Design review of a nanobody against an Oscillospiraceae ACT domain-containing protein

The nanobody covers a surface of short helices and connecting loops on an ACT domain-containing protein from Oscillospiraceae. Much of this surface is nonpolar, made of methionine, valine, proline and phenylalanine, with polar and charged side chains among them.

Target sequence: MKFRLTIDIDELNYAQAIRAILPFVKKEDIPLPEMVLSAAESPGVLENFLKFIPREKQDELILKTFDKNKVRIIAKAHRTAAKYGVDMKISDVSLEERTDDVIVY

Starting nanobody: QVQLVESGGGLVQAGGSLRLSCGASGTPSSNPIMGWYRQASGKQRELVASITINGGTYYADSVKGRFTISRDNAKNTVYLQMNSLKPEDTAVYYCKAYTPLNFDFYEYWGQGTQVTVSS

The two are predicted to dock like this:
């Protein structure tokens, strides 16, 4: 049997997410300046830089960063599963904007 | 057009100090991050230090404790105080800035200033 897992994220702190993935990805696959990424472990650097970027551009940056790093995200998921004794093959992961189509009466 | 102008380079004896300056002109807005790169003869250009508009700093391990980056936001100018200089610090030092224009980032480089540290 093949499975699909869907996770809905209502809020994501972008600076925290970028900082968390830096050890596992190539900096060239994050669309931020090298000067920012090299300093990203310093408190406040990512947060302060992102404040100069409109939210819509921040959203695009997160989606692009995820898409460029899918292979490494899958590899991390495999390593984590193997750590708990689970052997699995993940064929794809995706992150996309969720639009809540609300039908009201 | 944005222009970055470095100054303060020169010849200094090991253990000495220099202060580099970089002024940005031609932009109406503050630069979110500015910094210094250096390139020694025959080597790749490397990031030395950077500073955000709110004062967040980064230093390469090779210069920590010896170099101090600072900025004057009113003058749109960044400084690099280089103390306890070593012959290994000999390089052309380049100022770099990013400026947001129409919500895109444009990178700008200075022309470079030579720093030579004699033993």
């Amino acid at each position: 049997m093949k499975f699909r897992l869907t996770i809905d994220i209502d809020e994501l702190n972008y600076a925290q997410a970028i900082r968390a993935i830096l050890p596992f990805v190539k900096k060239e696959d994050i669309p931020l300046p090298e000067m920012v990424l090299s300093a990203a472990e310093s408190p406040g650097v990512l947060e302060n830089f992102l404040k100069f970027i409109p939210r819509e551009k921040q959203d695009e940056l997160i989606l692009k960063t995820f898409d460029k790093n899918k292979v490494r995200i899958i590899a991390k998921a495999h390593r984590t599963a193997a750590k708990y004794g689970v052997d699995m093959k993940i064929s794809d992961v995706s992150l996309e904007e969720r639009t809540d189509d609300v039908i009201v009466y | 057009q944005v222009q970055l102008v470095e100054s303060g380079g020169g010849l200094v004896q090991a253990g000495g100090s220099l202060r580099l300056s970089c002024g940005a002109s031609g932009t109406p807005s503050s630069n979110p991050i500015m910094g210094w790169y250096r390139q020694a003869s025959g080597k790749q250009r490397e990031l030395v230090a950077s500073i955000t508009i709110n004062g967040g700093t980064y230093y390469a391990d090779s210069v920590k404790g010896r170099f101090t980056i600072s900025r004057d936001n009113a003058k749109n100018t960044v400084y690099l105080q280089m103390n306890s200089l070593k012959p290994e610090d000999t390089a052309v030092y380049y100022c770099k800035a990013y400026t947001p224009l129409n919500f895109d980032f444009y990178e700008y480089w200075g022309q470079g200033t030579q720093v030579t540290v004699s033993s």

Numbering runs sequentially along each chain and follows no antibody scheme. All structures and binding effects here are computed predictions, with no experimental measurement behind them.

In the starting model, target Met35 lies against binder Ile33, Leu47, Ser50, Lys96 and Tyr98, while framework Tyr37 hydrogen-bonds to target Glu34. CDR2 follows the target from Ser38 to Phe52, and CDR1 and CDR3 both reach target Phe49. Each step mutates the baseline, meaning the best design so far, and only an improvement is carried forward.

Step 1 is K96H+D104N in CDR3, where Lys96 rests on target Met35 and Asp104 forms a salt bridge with target Lys57. Predicted binding deteriorates versus the baseline. The variant has no reliable placement on the target. Losing lysine's long aliphatic stem or aspartate's charge could be responsible, but the two cannot be separated.

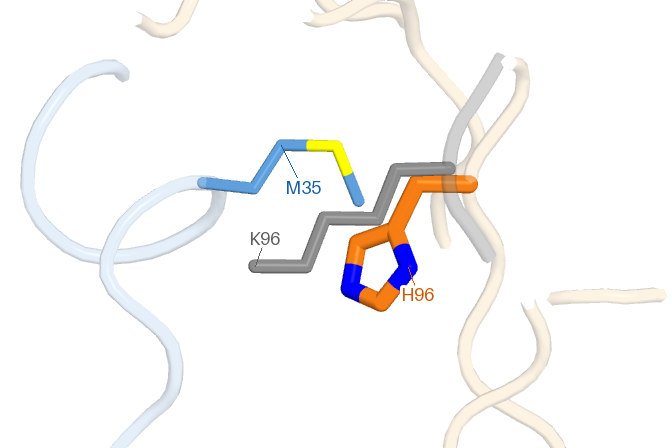
Binder K96H beside target Met35, with the old side chain in gray, the new one in orange and the target in blue. The close-ups each come from a single predicted structure, whose polar contacts are dashed; the description keeps to bonds found in a majority of the models.

Step 2, I53Y+F105L, changes CDR2 Ile53, which touches target Phe52, and CDR3 Phe105, which touches target Phe49 and Ile53. The predicted affinity is essentially unaltered. Binder Tyr53 makes no lasting contact, while Leu105 keeps target Phe49 and trades Ile53 for Pro33. Leucine seems able to supply enough nonpolar surface here.

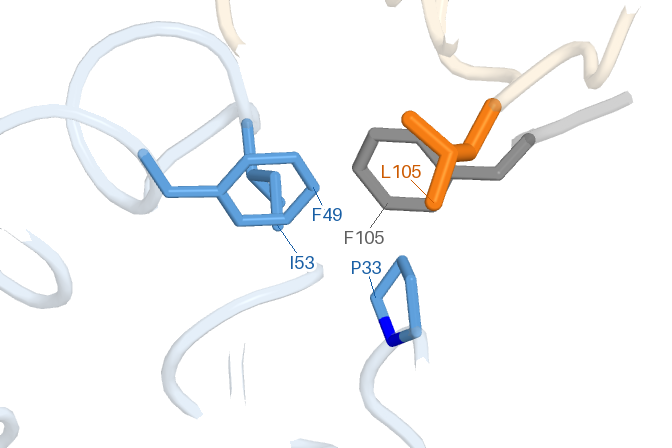
Binder F105L with target Pro33, Phe49 and Ile53.

Step 3 is Y98D+N102G in CDR3. Tyr98 lies on target Pro33 and Met35, and Asn102 has no consistent partner. Binding-wise, the variant is predicted to be improved, and it becomes the baseline. Asp98 keeps both contacts and Gly102 grazes target Pro54. Binder Pro100, Phe103 and Phe105 gain target Phe49, Glu56 and Leu32, respectively, so glycine may let the loop settle closer. The salt bridge from binder Asp104 disappears, which suggests it is dispensable.

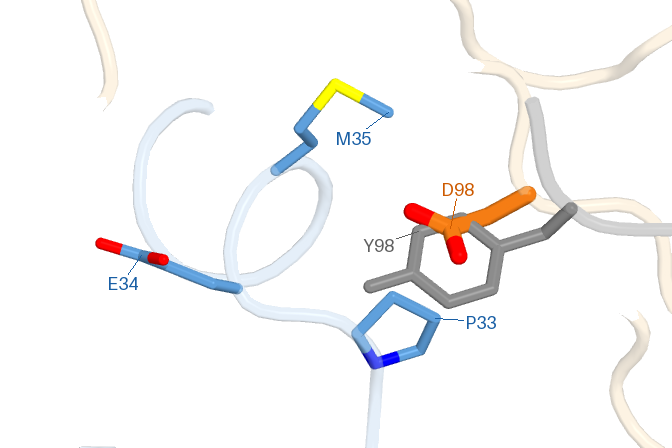
Binder Y98D with target Pro33, Glu34 and Met35.

Step 4 is S50R+T52K+F103L. In CDR2, Ser50 meets target Met35 and Thr52 meets target Val45, while CDR3 Phe103 covers target Pro54, Glu56 and Lys57. The change greatly decreases the binder's predicted affinity, and no credible complex emerges. The likely difficulty is that long, charged side chains replace small ones against nonpolar surface.

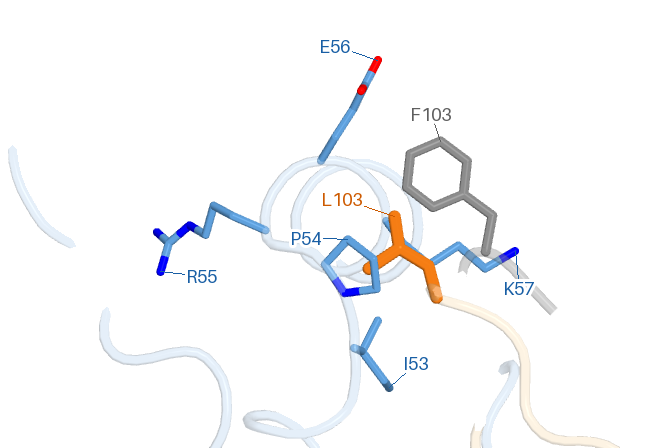
Binder F103L, overlaid on the earlier design's pose, with target Ile53 through Lys57.

Step 5 is G56A+P100V+F103L. CDR2 Gly56 only brushes target Ser42 and Val45, CDR3 Pro100 sits on target Phe49 and Phe52, and Phe103 lies as before. Predicted binding improves greatly over the baseline, and all three mutations are kept. Ala56 settles against target Gly44 and Val45, Val100 retains both phenylalanines, and Leu103 keeps target Pro54 and Lys57. Binder Thr52 gains a hydrogen bond to target Asn48. The added methyl may seat CDR2 better, though no mutation is isolated. F103L now looks an unlikely cause of the loss in step 4.

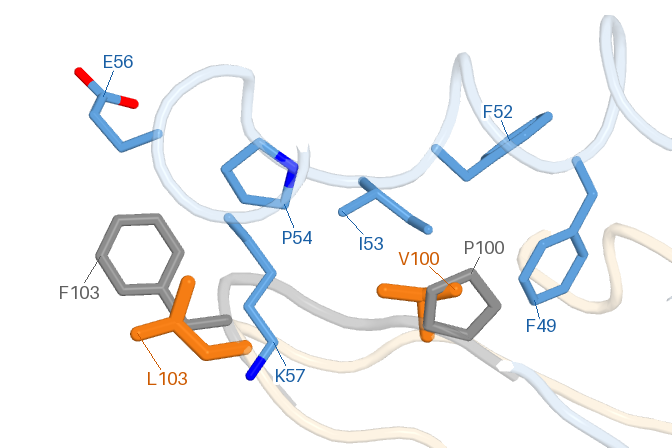
Binder P100V+F103L with target Phe49, Phe52, Pro54 and Lys57.

Step 6 is G35D+D98E+G102I. CDR1 Gly35 and CDR3 Gly102 lightly touch target Met35 and Pro54, respectively, and Asp98 contacts target Pro33. Predicted affinity is severely compromised, with no dependable binding geometry. An aspartate crowded against target Met35 is a plausible cause, as is a stiffer CDR3 without its glycine.

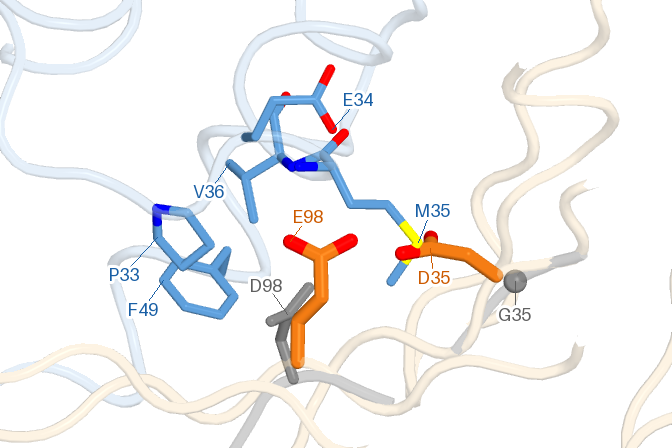
Binder G35D+D98E, overlaid on the earlier design's pose, with target Pro33, Glu34 and Met35.

Step 7 is I33M+N54G+D98Y. CDR1 Ile33 contacts target Met35, Val36 and Phe49, CDR2 Asn54 contacts target Asn48, and Asp98 rests on target Pro33. In predicted binding, the variant is about unchanged. Met33 keeps the same partners, Gly54 nearly lets go, and Tyr98 adds target Met35 as binder Lys96 loses it. Binder Leu103 shifts from target Pro54 to Ile53, Glu60 and Leu61. The gains and losses may cancel.

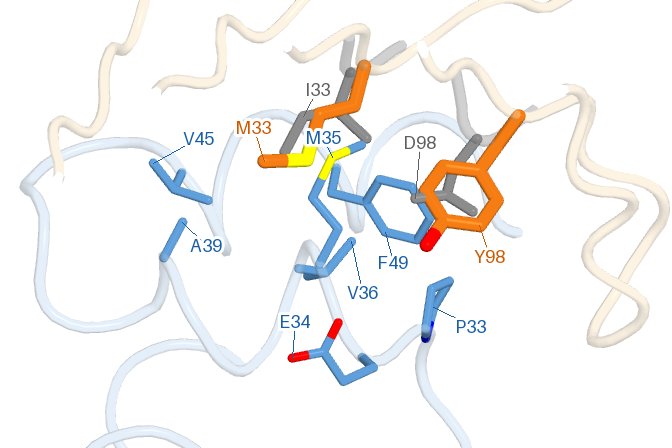
Binder I33M+D98Y with target Pro33, Met35, Val36 and Phe49.

Step 8 is G35W+S50N+F105L. Binder Gly35 and Ser50 both border target Met35, and Phe105 spans target Leu32, Pro33, Phe49 and Ile53. These mutations sharply decrease the computed affinity, leaving the nanobody without a settled position. Since F105L is tolerated in step 2, suspicion falls on added bulk around target Met35, especially the tryptophan.

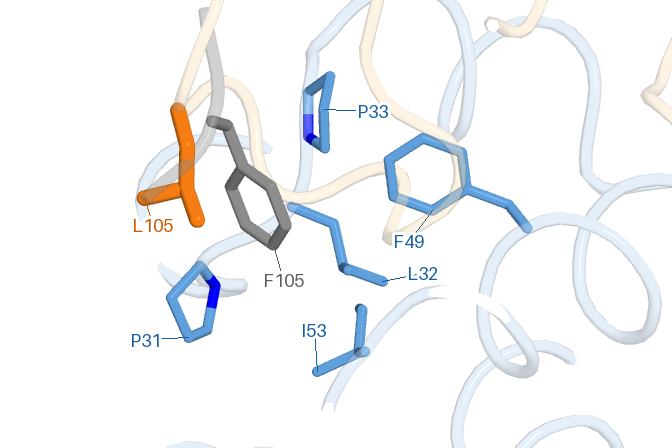
Binder F105L, overlaid on the earlier design's pose, with target Leu32, Pro33, Phe49 and Ile53.

Step 9 is I33V+T52W+L103I. Binder Ile33 sits on target Met35, Val36 and Phe49, Thr52 touches target Val45 and hydrogen-bonds to Asn48, and Leu103 meets target Pro54 and Lys57. Modelled binding deteriorates greatly versus the baseline, and the contacts cannot be read with confidence. Tryptophan probably overfills threonine's space, although the two subtler changes may contribute.

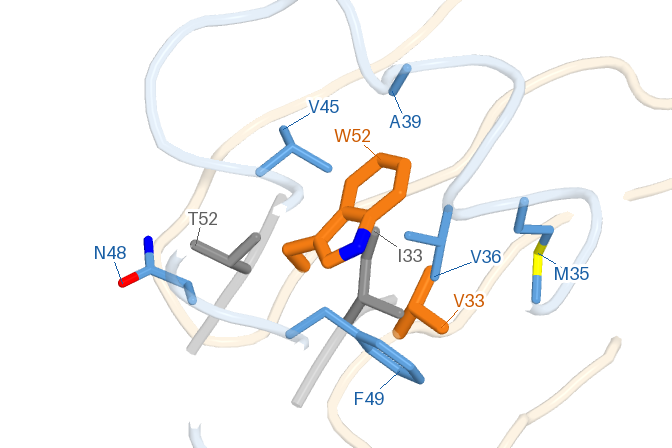
Binder I33V+T52W with target Met35, Val36, Val45, Asn48 and Phe49.

Step 10 is P32A+I33M+N54G. CDR1 Pro32 lies on target Phe49 and Phe52, Ile33 on its nonpolar patch, and Asn54 on target Asn48. Expected affinity is more or less unaltered. Ala32 and Met33 preserve their positions' contacts, suggesting that other nonpolar side chains of similar size can serve. Gly54 only skims target Asn48 and binder Thr52 loses its hydrogen bond there, but Ala56 now reaches that residue and may compensate.

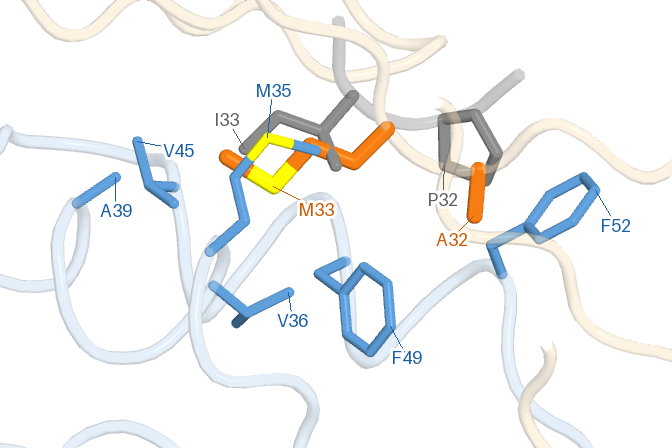
Binder P32A+I33M with target Met35, Val36, Phe49 and Phe52.

Step 11 is G35N+A56F+L103I. Binder Gly35 is just in reach of target Met35, Ala56 fits against target Gly44 and Val45, and Leu103 against target Pro54 and Lys57. Binding-wise, the variant is predicted to be badly impaired, and it finds no convincing orientation. Either enlarged side chain could hold the surfaces apart, and the branching of Ile103 cannot be ruled out.

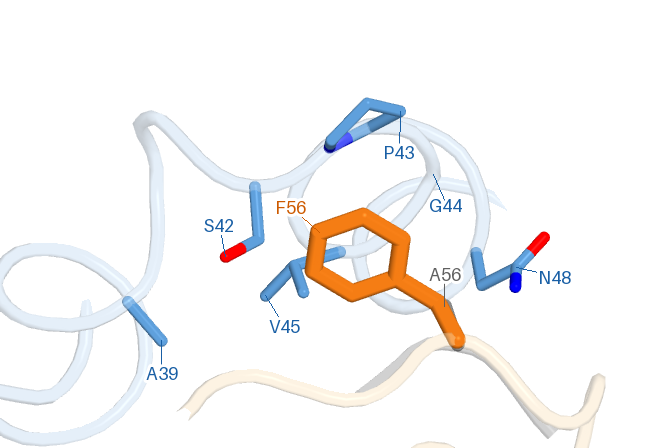
Binder A56F, overlaid on the earlier design's pose, with target Ser42, Pro43, Gly44 and Val45.

Step 12 is I53N+Y58F in CDR2, where Ile53 contacts target Phe52 and Tyr58 contacts target Ala39 and Ser42. The change does not appreciably alter predicted affinity. Asn53 still touches target Phe52, and both it and binder Asn54 hydrogen-bond to target Asn48, while Thr52 no longer does. Phe58 keeps its partners and adds target Glu41, so the tyrosine hydroxyl appears unnecessary.

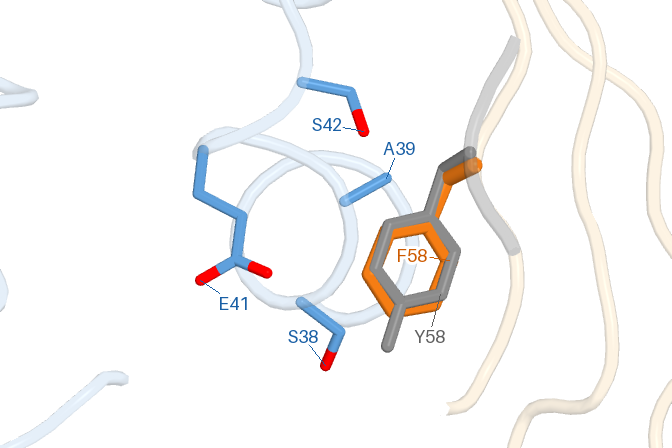
Binder Y58F with target Ser38, Ala39, Glu41 and Ser42.

Step 13 is P32W+T52W+N54Y. Binder Pro32 rests on target Phe49 and Phe52, while Thr52 and Asn54 share target Asn48. Predicted binding falls far below the baseline, with no trustworthy arrangement of the complex. Three large aromatics probably cannot fit along this helix. T52W also features in the loss at step 9, though never alone.

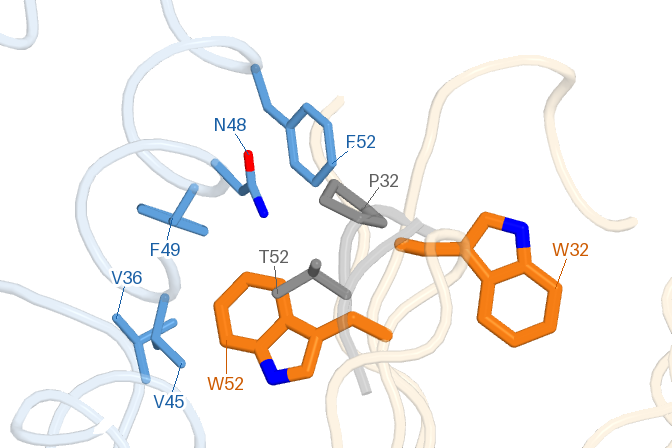
Binder P32W+T52W with target Val45, Asn48, Phe49 and Phe52.

Step 14 is Y58K+D98F+L103Y. Binder Tyr58 covers target Ala39 and Ser42, Asp98 touches target Pro33, and Leu103 touches target Pro54 and Lys57. Computed affinity is heavily compromised, and the binding mode is uncertain. Positions 98 and 103 accept aromatic rings in other designs, so replacing the flat ring at 58 with a flexible, charged chain is the leading suspect.

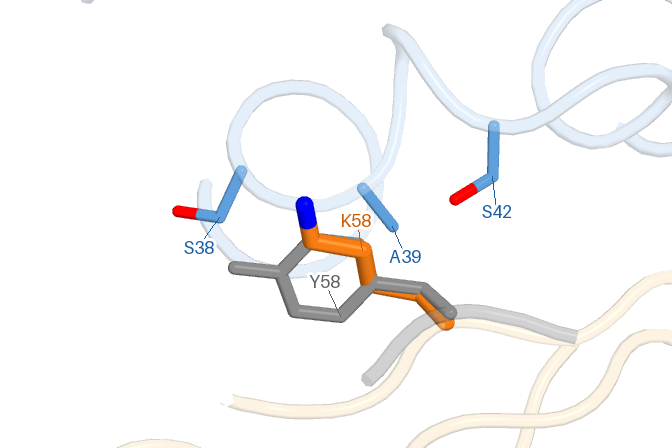
Binder Y58K with target Ser38, Ala39 and Ser42.

Step 15, I33M+D98Y, revisits binder Ile33, on target Met35, Val36 and Phe49, and Asp98, on target Pro33. In modelled binding, the variant is effectively unchanged. Met33 extends to target Val45 and Tyr98 to target Met35, but binder Leu47, Lys96 and Val100 lose target Ser38, Met35 and Phe52, respectively. The packing seems merely redistributed. Comparison with step 7 suggests that N54G matters little.

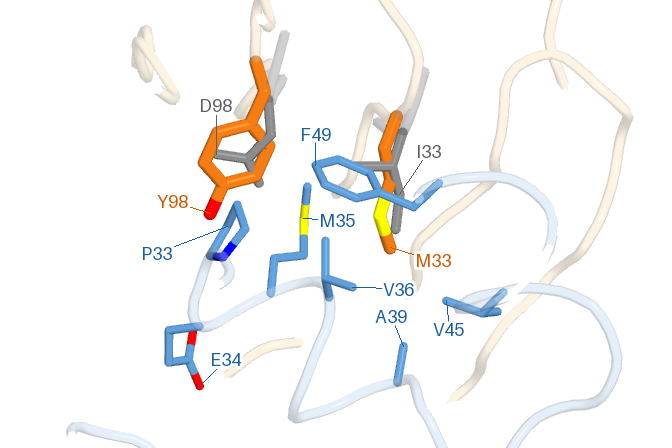
Binder I33M+D98Y with target Pro33, Met35, Val45 and Phe49.

Step 16 is I33K+A56G. Binder Ile33 occupies the same nonpolar patch, and Ala56 leans on target Gly44 and Val45. The pair strongly decreases predicted affinity, and no well-defined complex forms in the model. Earlier designs dock with Gly56, so burying a lysine charge is probably the larger problem, perhaps compounded by the lost methyl.

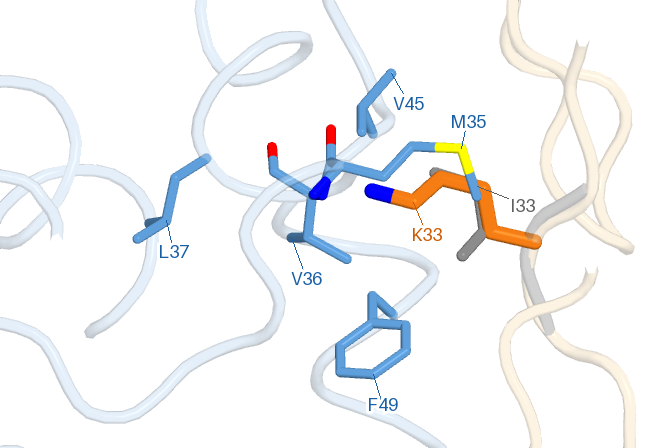
Binder I33K, overlaid on the earlier design's pose, with target Met35, Val36, Val45 and Phe49.

Step 17 is N31L+Y58F+D98Y. CDR1 Asn31 has no regular target contact, Tyr58 lies on target Ala39 and Ser42, and Asp98 on target Pro33. Predicted binding improves over the baseline, which this variant replaces. Leu31 also lacks a steady partner, Phe58 keeps the same ones, Tyr98 adds target Met35, and Leu103 moves from target Pro54 to Ile53. Y58F and D98Y each appear in neutral steps, so the gain may come from their combination or indirectly from Leu31. The contacts do not settle it.

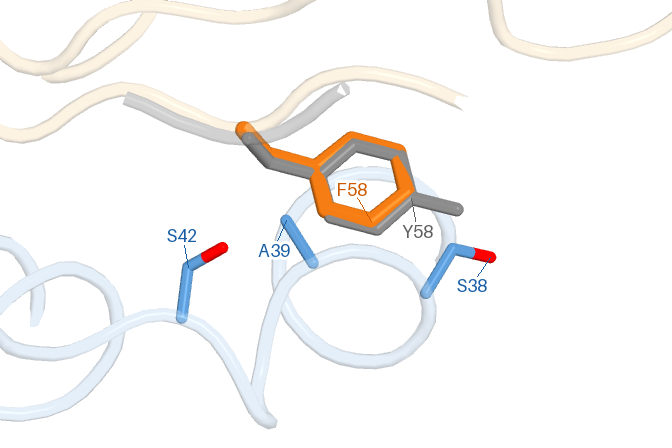
Binder Y58F with target Ser38, Ala39 and Ser42.

Step 18 is S50K+A56H+Y98W. Binder Ser50 adjoins target Met35, Ala56 meets target Gly44 and Val45, and Tyr98 covers target Pro33 and Met35. Expected affinity is severely compromised, and the nanobody cannot be placed reliably. All three side chains grow, so crowding is likely, and as in step 4 a positive charge is introduced beside the target's methionine.

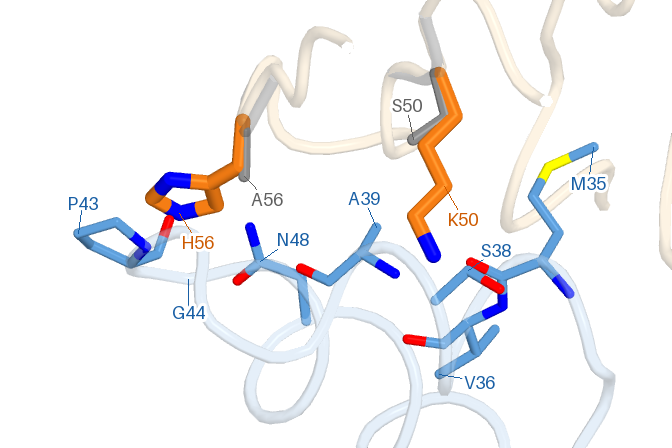
Binder S50K+A56H, overlaid on the earlier design's pose, with target Met35, Ala39, Pro43 and Gly44.

Step 19 is F58P+Y98P+F105I. Binder Phe58 lies on target Ala39 and Ser42, Tyr98 on target Pro33 and Met35, and Phe105 on target Leu32, Pro33, Phe49 and Ile53. Binding-wise, the variant is predicted to be greatly impaired. Both prolines keep the old contacts and even add to them, but Ile105 loses target Leu32 and Ile53, Ala56 leaves target Gly44 and Val45, and Thr52 loses packing against target Asn48. Proline may distort the supporting strands, and the smaller side chains probably cover less than the rings do.

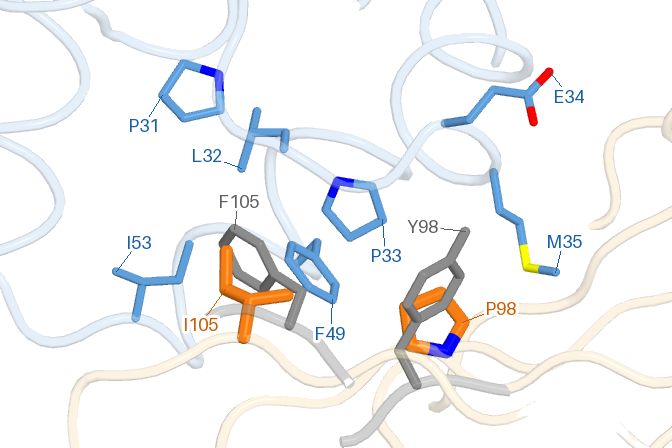
Binder Y98P+F105I with target Leu32, Pro33, Met35, Phe49 and Ile53.

The best design is the one from step 17. It carries N31L+G56A+Y58F+P100V+N102G+F103L, with position 98 back at its original tyrosine. It is predicted to bind far better than the start, with moderate confidence in the modelled interface.

Final nanobody: QVQLVESGGGLVQAGGSLRLSCGASGTPSSLPIMGWYRQASGKQRELVASITINGATFYADSVKGRFTISRDNAKNTVYLQMNSLKPEDTAVYYCKAYTVLGLDFYEYWGQGTQVTVSS

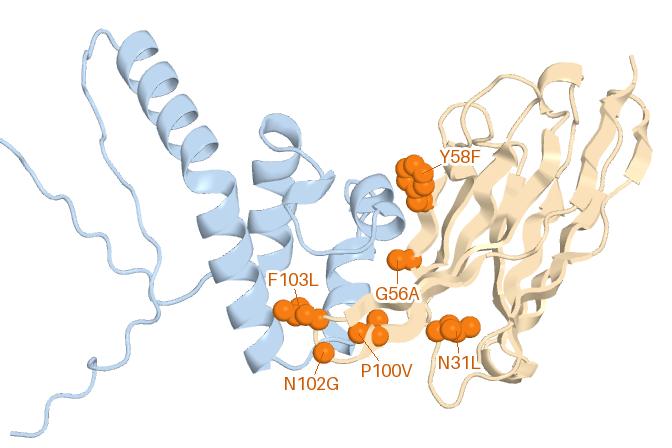
The whole final complex, with the target in pale blue, the binder in pale orange and the side chains that differ from the start as orange spheres.

The predictions favor close nonpolar packing around target Met35 and Phe49. On the binder, that means isoleucine or methionine at 33, small Gly35 and Ser50, and Leu47, Lys96 and Tyr98 around the methionine, although aspartate also serves at 98. Binder Tyr37, never varied, supplies the hydrogen bond to target Glu34. Proline or alanine at binder position 32, together with Val100 and Phe105, covers target Phe49. In CDR3, the favored designs also have a flexible Gly102 and a Leu103 that reaches target Ile53, Lys57, Glu60 and Leu61 in the final model.

Along CDR2, the predictions favor compact Thr52 at target Val45 and Asn48, Ala56 against target Gly44 and Val45, the Thr57 backbone bonded to target Ser42, and an aromatic ring at 58 over target Ala39. Binder positions 53 and 54 are more forgiving. The predictions argue against bulk at 35, 50, 52 and 56, positive charge at 33, 50, 52 and 58, and proline at 58 and 98. Each of these cautions is inferred from mutations made in combination.